A lone tyrosine, the only aromatic residue in the site, sits in a loop of Wag31, a cell wall synthesis protein from Pseudoclavibacter endophyticus. The rest of the site mixes charged and hydrophobic side chains on helices and loops. We start with a 75-residue, three-helix minibinder and try swaps on the best design so far, called the template. The structures and binding effects here may be plausible, but all are computed and none is measured.

Target: MEVLQGDSECEEERQMRSDDIVNQRFSTTRFGAGYDQREVDTFLEKLTAALRRLETGDHLEAGGVNSEEVINVRFTPSRFRVGYDAPEVDEFLDRIVIELRRREGVTDPLEAASARG

Starting binder: SALERKQKDIRELVQAAGSKKEAKRLFKAYRKAALEEYRRENAGLDGDELHHRVRILHSIMKLMYLDAIAEKERQ

Co-folded model of the target and the binder:
């Protein structure tokens, strides 16, 4: 079972904050699946800003980054050069997707219950 | 559709599980098999495109799992 790293946290109930993105570190790889570090760093900067806006109460206005955009983000493979370990990046992005989806509200039955007007 | 089938399968395995821990194990096994099948069915795609689509499917199935867990916990 080689992919036991973040899998035990599939049921994560821990809230994701912008500081978690700032502090996140990824292993690097040359011979495995890797992503271009600059592209990943640039995208994470956008996510940090988006989460900070949400943390200050602008949760309906994610600054142009939403869960769908994170699900669909595409990074250039690092091929034959050092890059961030793609599985680690992918797992971290999944945590961000979960957090953004919770904050987007429309897909959460708990938030939909009071909006029926 | 293939996604609707996966959603149904994931909902069912969560409902059938005797514990949250068991549900997680069953989901991970299901997801692994589903991703392997997807790769085989789409082996003709460019490698970068295949990787991207596998990543998307992986994320969508995780969301389906979390929705199913939330649904069961409301019962």
């Amino acid at each position: 079972m080689e992919v036991l790293q973040g899998d035990s946290e599939c049921e994560e109930e821990r809230q994701m904050r912008s500081d978690d993105i700032v502090n996140q570190r990824f292993s690097t790889t040359r011979f495995g699946a890797g992503y271009d570090q600059r592209e990943v760093d640039t995208f994470l900067e956008k996510l940090t800003a988006a989460l900070r806006r949400l943390e200050t109460g602008d949760h309906l206005e994610a600054g142009g980054v939403n869960s769908e955009e994170v699900i669909n983000v595409r990074f250039t493979p690092s091929r034959f050069r050092v890059g961030y370990d793609a599985p680690e990046v992918d797992e971290f992005l999944d945590r961000i997707v979960i957090e953004l989806r919770r904050r987007e509200g429309v897909t959460d039955p708990l938030e939909a219950a009071s909006a029926r007007g | 559709s293939a996604l609707e089938r996966k959603q149904k399968d994931i909902r069912e395995l969560v409902q059938a599980a005797g514990s949250k821990k068991e549900a997680k194990r069953l989901f991970k096994a299901y997801r692994k098999a589903a991703l392997e099948e997807y790769r085989r069915e789409n082996a003709g795609l460019d490698g970068d495109e295949l990787h991207h689509r596998v990543r998307i499917l992986h994320s969508i199935m995780k969301l389906m799992y979390l929705d199913a867990i939330a649904e069961k916990e409301r019962q």

At the outset, the binder's third helix makes nearly all the contacts, running from the target's Tyr35 and Arg79 past Asp90 and Asp94 to Arg101.

## Design 1: positions 4 and 67

What happens if we change glutamate 4 to arginine in the binder's first helix, and aspartate 67 to glutamine in its third?

Result: The pair is predicted to improve binding. Glu4 had no steady contact, whereas Arg4 forms a salt bridge with the target's Asp108 and rests against Leu110. Gln67 gives up a salt bridge to the target's Arg101, but hydrogen bonds to the Thr107 backbone and touches Pro109. The binder's Met64 also reaches Leu110. Shedding two negative charges may suit this acidic loop, and both swaps enter the template.

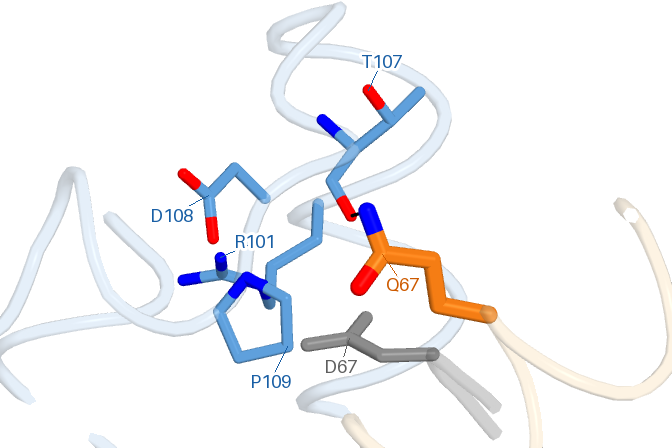
Aspartate 67 to glutamine, with the old side chain in gray, the new in orange, and the target's Arg101, Thr107, Asp108 and Pro109 in blue. The close-ups each come from a single predicted structure, whose polar contacts are dashed; only those that persist from model to model count as bonds in the text.

## Design 2: positions 7 and 66

How about glutamine 7 to arginine in the first helix, with leucine 66 to lysine in the third?

Result: This design is less likely to bind, by the model, which cannot place it reliably. In the template, Gln7 hydrogen bonds to the target's Asp108 and touches Leu110, while Leu66 lies against Ile98. A charged lysine seems a poor partner for isoleucine, but either swap could be responsible.

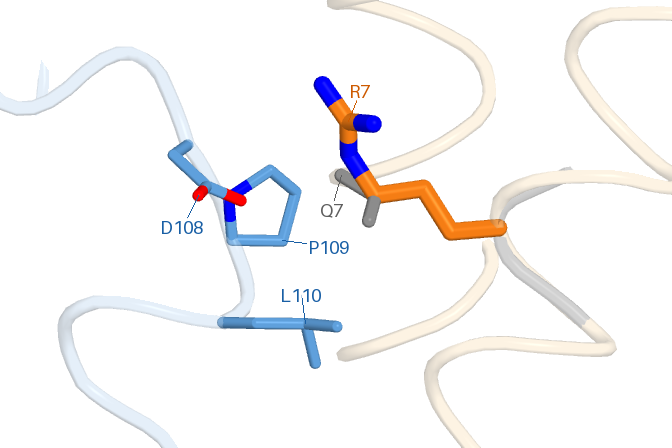
Glutamine 7 to arginine, overlaid on the earlier pose, near the target's Asp108, Pro109 and Leu110.

## Design 3: positions 56 and 73

What follows from isoleucine 56 to glycine and glutamate 73 to glutamine, both in the third helix?

Result: A predicted loss, with no dependable pose. The binder's Glu73 had no steady partner, but Ile56 sat against the target's Ile71. Glycine has no side chain to offer and tends to loosen helices, making it the likelier cause.

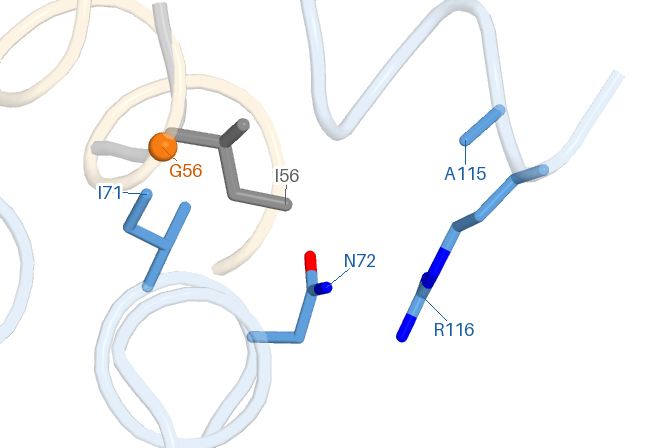
Isoleucine 56 to glycine, beside the target's Ile71 and Asn72.

## Design 4: positions 56 and 66

How does the third helix take isoleucine 56 to arginine plus leucine 66 to phenylalanine?

Result: The modelled interaction gets weaker. Arg56 keeps the contact with the target's Ile71 and adds a hydrogen bond to Asn72, while Phe66 touches Glu12 as well as Ile98. However, the binder's Arg4 loses Asp108 and Leu110, and Gln67 loses its bond to Thr107. The bulkier side chains may shift the binder, buying new contacts at the expense of old ones.

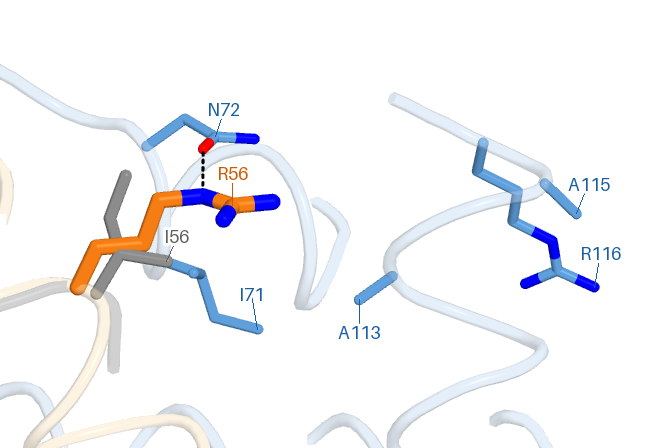
Isoleucine 56 to arginine, with the target's Ile71, Asn72, Ala113 and Arg116.

## Design 5: positions 64 and 73

What about methionine 64 to leucine and glutamate 73 to leucine, again in the third helix?

Result: The prediction is about level, so the template stays. Leu64 covers the target's Pro109 and Leu110 as methionine did, suggesting that either hydrophobic side chain will serve. Binder position 73 still has no steady contact.

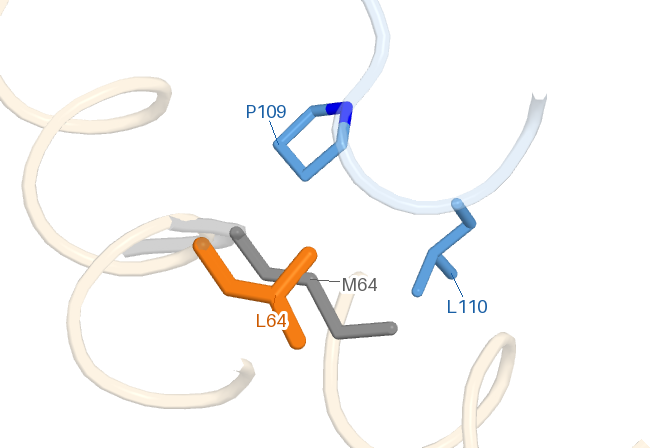
Methionine 64 to leucine, against the target's Pro109 and Leu110.

## Design 6: position 24

What does lysine 24 to proline do in the binder's second helix?

Result: Predicted binding hardly changes, and the swap is not kept. Neither side chain holds on to the target, although the binder's Tyr65 now meets the target's Cys10. Proline often disrupts helices, but seems tolerated here.

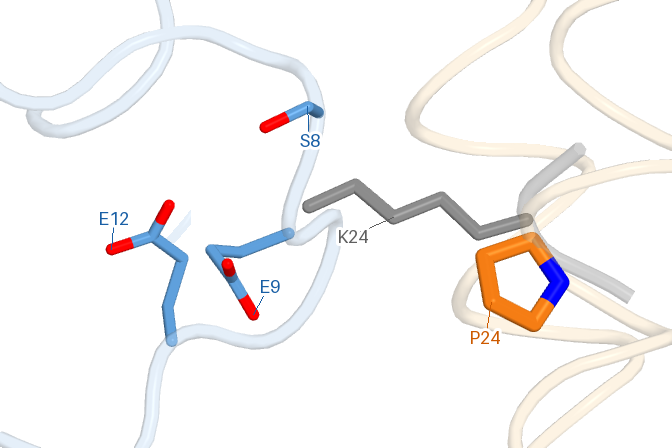
Lysine 24 to proline, with the target's Ser8, Glu9 and Glu12.

## Design 7: positions 4 and 9

What if the first helix takes arginine 4 to glutamate and aspartate 9 to glutamate?

Result: The model finds little difference, and the template keeps Arg4. Glu4 loses the salt bridge to the target's Asp108 but still touches Leu110, and binder position 9 has no steady contact either way. The bridge looks dispensable, which hints that Gln67 mattered more in design 1.

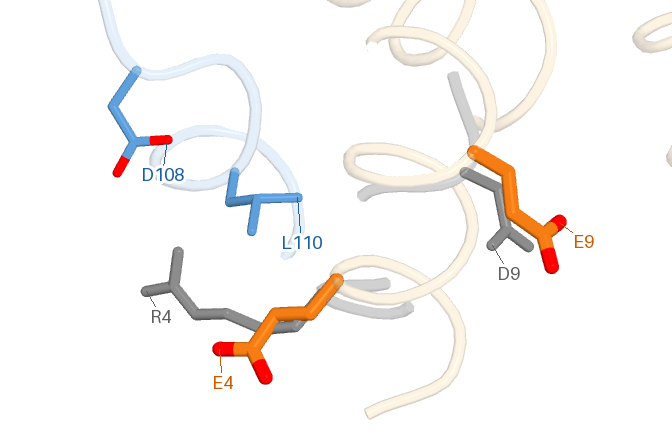
Arginine 4 to glutamate and aspartate 9 to glutamate, with the target's Asp108 and Leu110.

## Design 8: positions 4 and 56

And if arginine 4 to glutamate is paired with isoleucine 56 to arginine?

Result: This combination comes out behind in the prediction. Glu4 again keeps the target's Leu110 and drops Asp108. Arg56 still touches Ile71, but the binder's Met64 slips off Leu110. Since the same swap at position 4 did little in design 7, suspicion falls on Arg56.

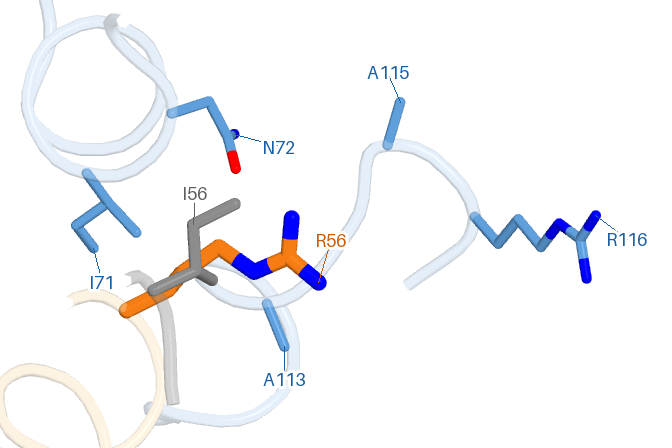
Isoleucine 56 to arginine, near the target's Ile71, Asn72 and Arg116.

## Design 9: position 56

What does isoleucine 56 to arginine do alone?

Result: It is predicted to impair binding, and this time the pose is uncertain. With nothing else changed, the loss belongs to this swap. The target's Ile71 probably favors a compact hydrophobic neighbor over a long, charged one.

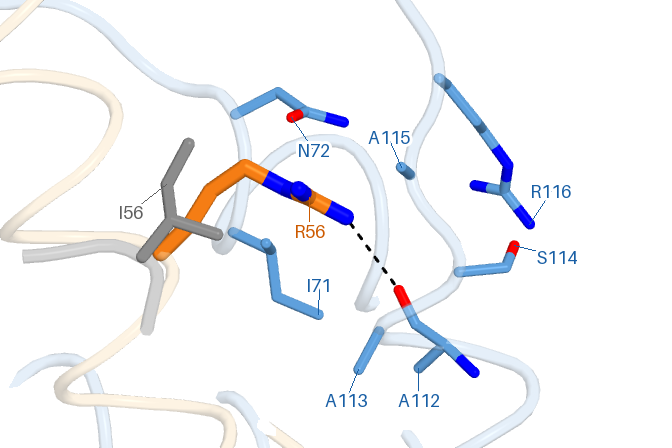
Isoleucine 56 to arginine, with the target's Ile71, Asn72 and Ala112 through Arg116.

## Design 10: positions 48 and 56

How do aspartate 48 to glutamine and isoleucine 56 to methionine fare in the third helix?

Result: The design is less likely to bind, by the model. Neutral Gln48 touches the target's Pro77 but cannot reproduce aspartate's salt bridge with Arg79. Met56 keeps the Ile71 contact. The missing charge pair is the visible cost, though flexible methionine may also fit less well than isoleucine.

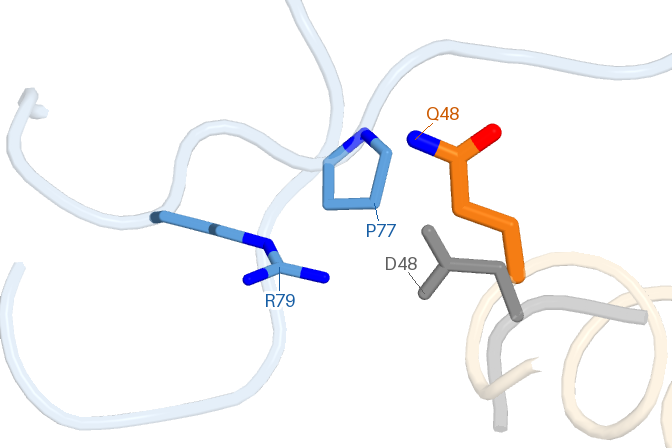
Aspartate 48 to glutamine, beside the target's Pro77 and Arg79.

## Design 11: positions 49 and 52

What comes of glutamate 49 to threonine and histidine 52 to glutamine, a turn apart on the third helix?

Result: A large predicted loss, leaving no trustworthy pose. Both original residues engage the target's Arg74: Glu49 through a salt bridge, and His52 by lying against it and Asn72. Removing the charge and the ring together probably undoes the hold on that arginine.

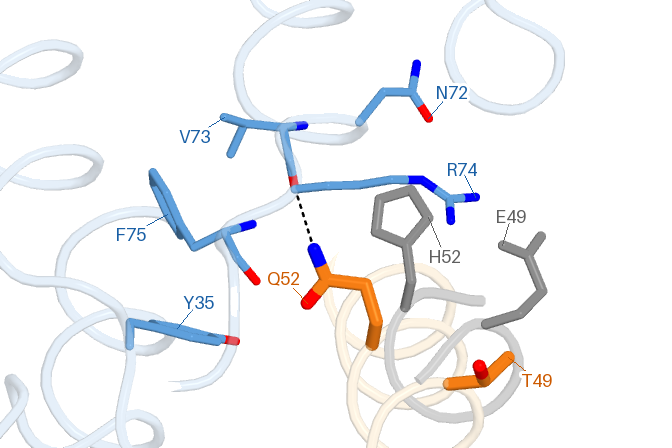
Histidine 52 to glutamine and glutamate 49 to threonine, around the target's Tyr35, Asn72 and Arg74.

## Design 12: positions 48 and 63

What about aspartate 48 to alanine with leucine 63 to arginine, both in the third helix?

Result: It falls far behind in the prediction, with no convincing placement. Alanine cannot make Asp48's salt bridge to the target's Arg79. Leu63 sat among the target's Val97, Arg101 and Pro109, where an arginine would bring charge into a largely hydrophobic spot, beside another positive charge. Either swap could be costly.

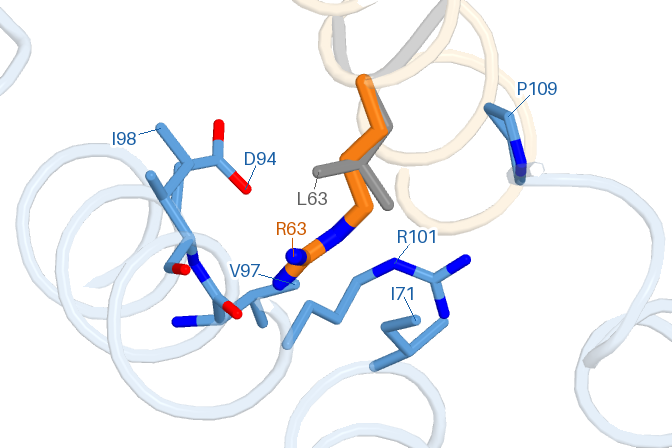
Leucine 63 to arginine, overlaid on the earlier pose, among the target's Val97, Ile98, Arg101 and Pro109.

## Design 13: position 58

What happens with histidine 58 to asparagine, midway along the third helix?

Result: The modelled interaction gets much stronger, and the swap joins the template. Both side chains only graze the target's Asp94, but the binder's Lys62, a turn away, now forms a salt bridge with it. The smaller asparagine may give the lysine room, though the direct contacts of position 58 do not explain so large a gain.

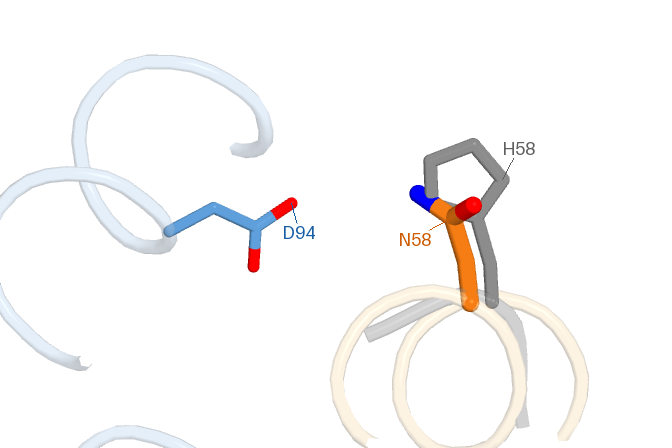
Histidine 58 to asparagine, next to the target's Asp94.

## Design 14: positions 59 and 60

How about serine 59 to threonine and isoleucine 60 to leucine, just along the same helix?

Result: A predicted gain, and both swaps are carried forward. Thr59 keeps serine's hydrogen bond to the target's Asp94 and, with an extra methyl group, also presses against Asp94 and Val97. Leu60, like isoleucine, only brushes the target's Pro109 and Leu110. Threonine offers the clearer explanation, but neither swap is tested alone.

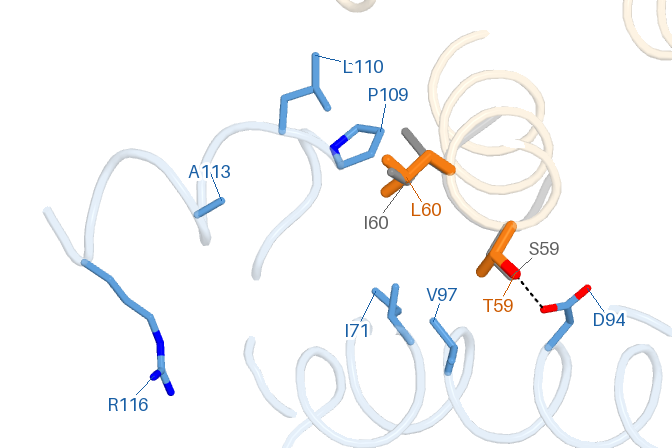
Serine 59 to threonine and isoleucine 60 to leucine, with the target's Asp94, Val97, Pro109 and Leu110.

## Design 15: positions 63 and 66

What if the third helix takes leucine 63 to isoleucine and leucine 66 to methionine?

Result: The design is far less likely to bind, by the model. Ile63 retains the target's Val97 and Pro109 and adds Arg101, but Met66 hardly reaches Ile98, and the binder's Thr59 loses Val97. Both replacements are hydrophobic, so this patch appears sensitive to shape as well as chemistry.

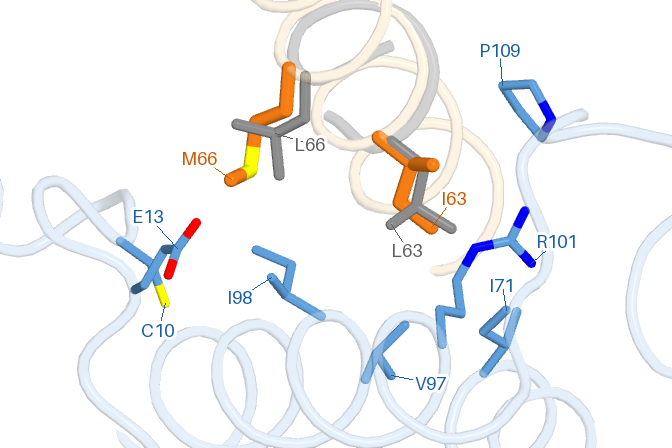
Leucine 63 to isoleucine and leucine 66 to methionine, facing the target's Val97, Ile98, Arg101 and Pro109.

## Design 16: position 55

What does arginine 55 to glutamate do in the third helix?

Result: It is predicted to impair binding severely, and no reliable pose emerges. Arg55 lay against the target's Asp90, formed a salt bridge with it and hydrogen bonded to the Ile71 backbone. Glutamate cannot donate that bond and would likely repel Asp90.

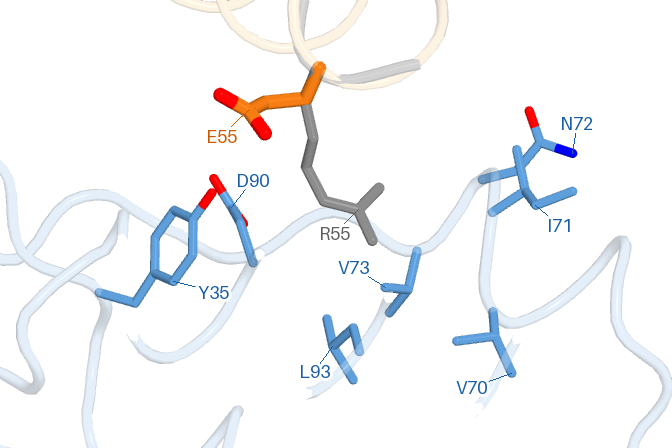
Arginine 55 to glutamate, overlaid on the earlier pose, near the target's Val70, Ile71 and Asp90.

## What this target wants

The best binder is design 14, which carries Arg4, Asn58, Thr59, Leu60 and Gln67. It comes out far ahead of the start in the prediction, with a confidently modelled interface.

Final binder: SALRRKQKDIRELVQAAGSKKEAKRLFKAYRKAALEEYRRENAGLDGDELHHRVRILNTLMKLMYLQAIAEKERQ

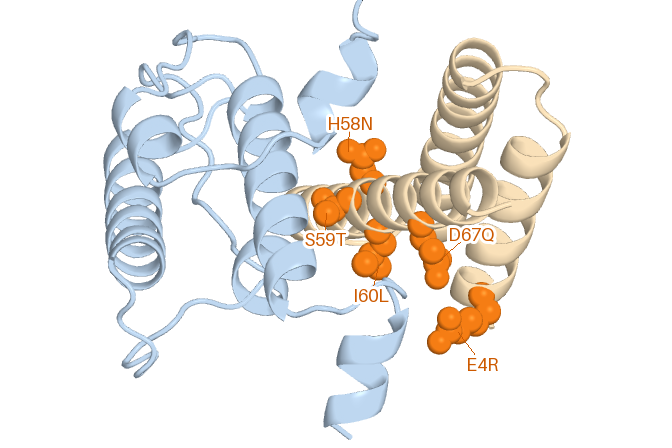
The final complex, with the target in pale blue, the binder in pale orange and the changed side chains as orange spheres.

The predictions favor matched charges along the third helix: binder Asp48 and Glu49 opposite the target's Arg79 and Arg74, and binder Arg55 and Lys62 opposite Asp90 and the Glu91 and Asp94 pair. The binder's His51 meets the target's lone tyrosine, while His52 covers Asn72 and Arg74. Near the target's Asp94, the model prefers asparagine at 58 and a small hydrogen-bonding residue such as threonine at 59.

The hydrophobic positions look best with isoleucine at 56 and leucines at 63 and 66, facing the target's Ile71, Val97 and Ile98. Along the target's Thr107 to Leu110, neutral Gln7 and Gln67 fit well, position 64 accepts methionine or leucine, and the charge at 4 seems optional. The predictions argue against reversing the charge at 55, removing the acids at 48 and 49, or putting charge or a different shape at 56, 63 and 66.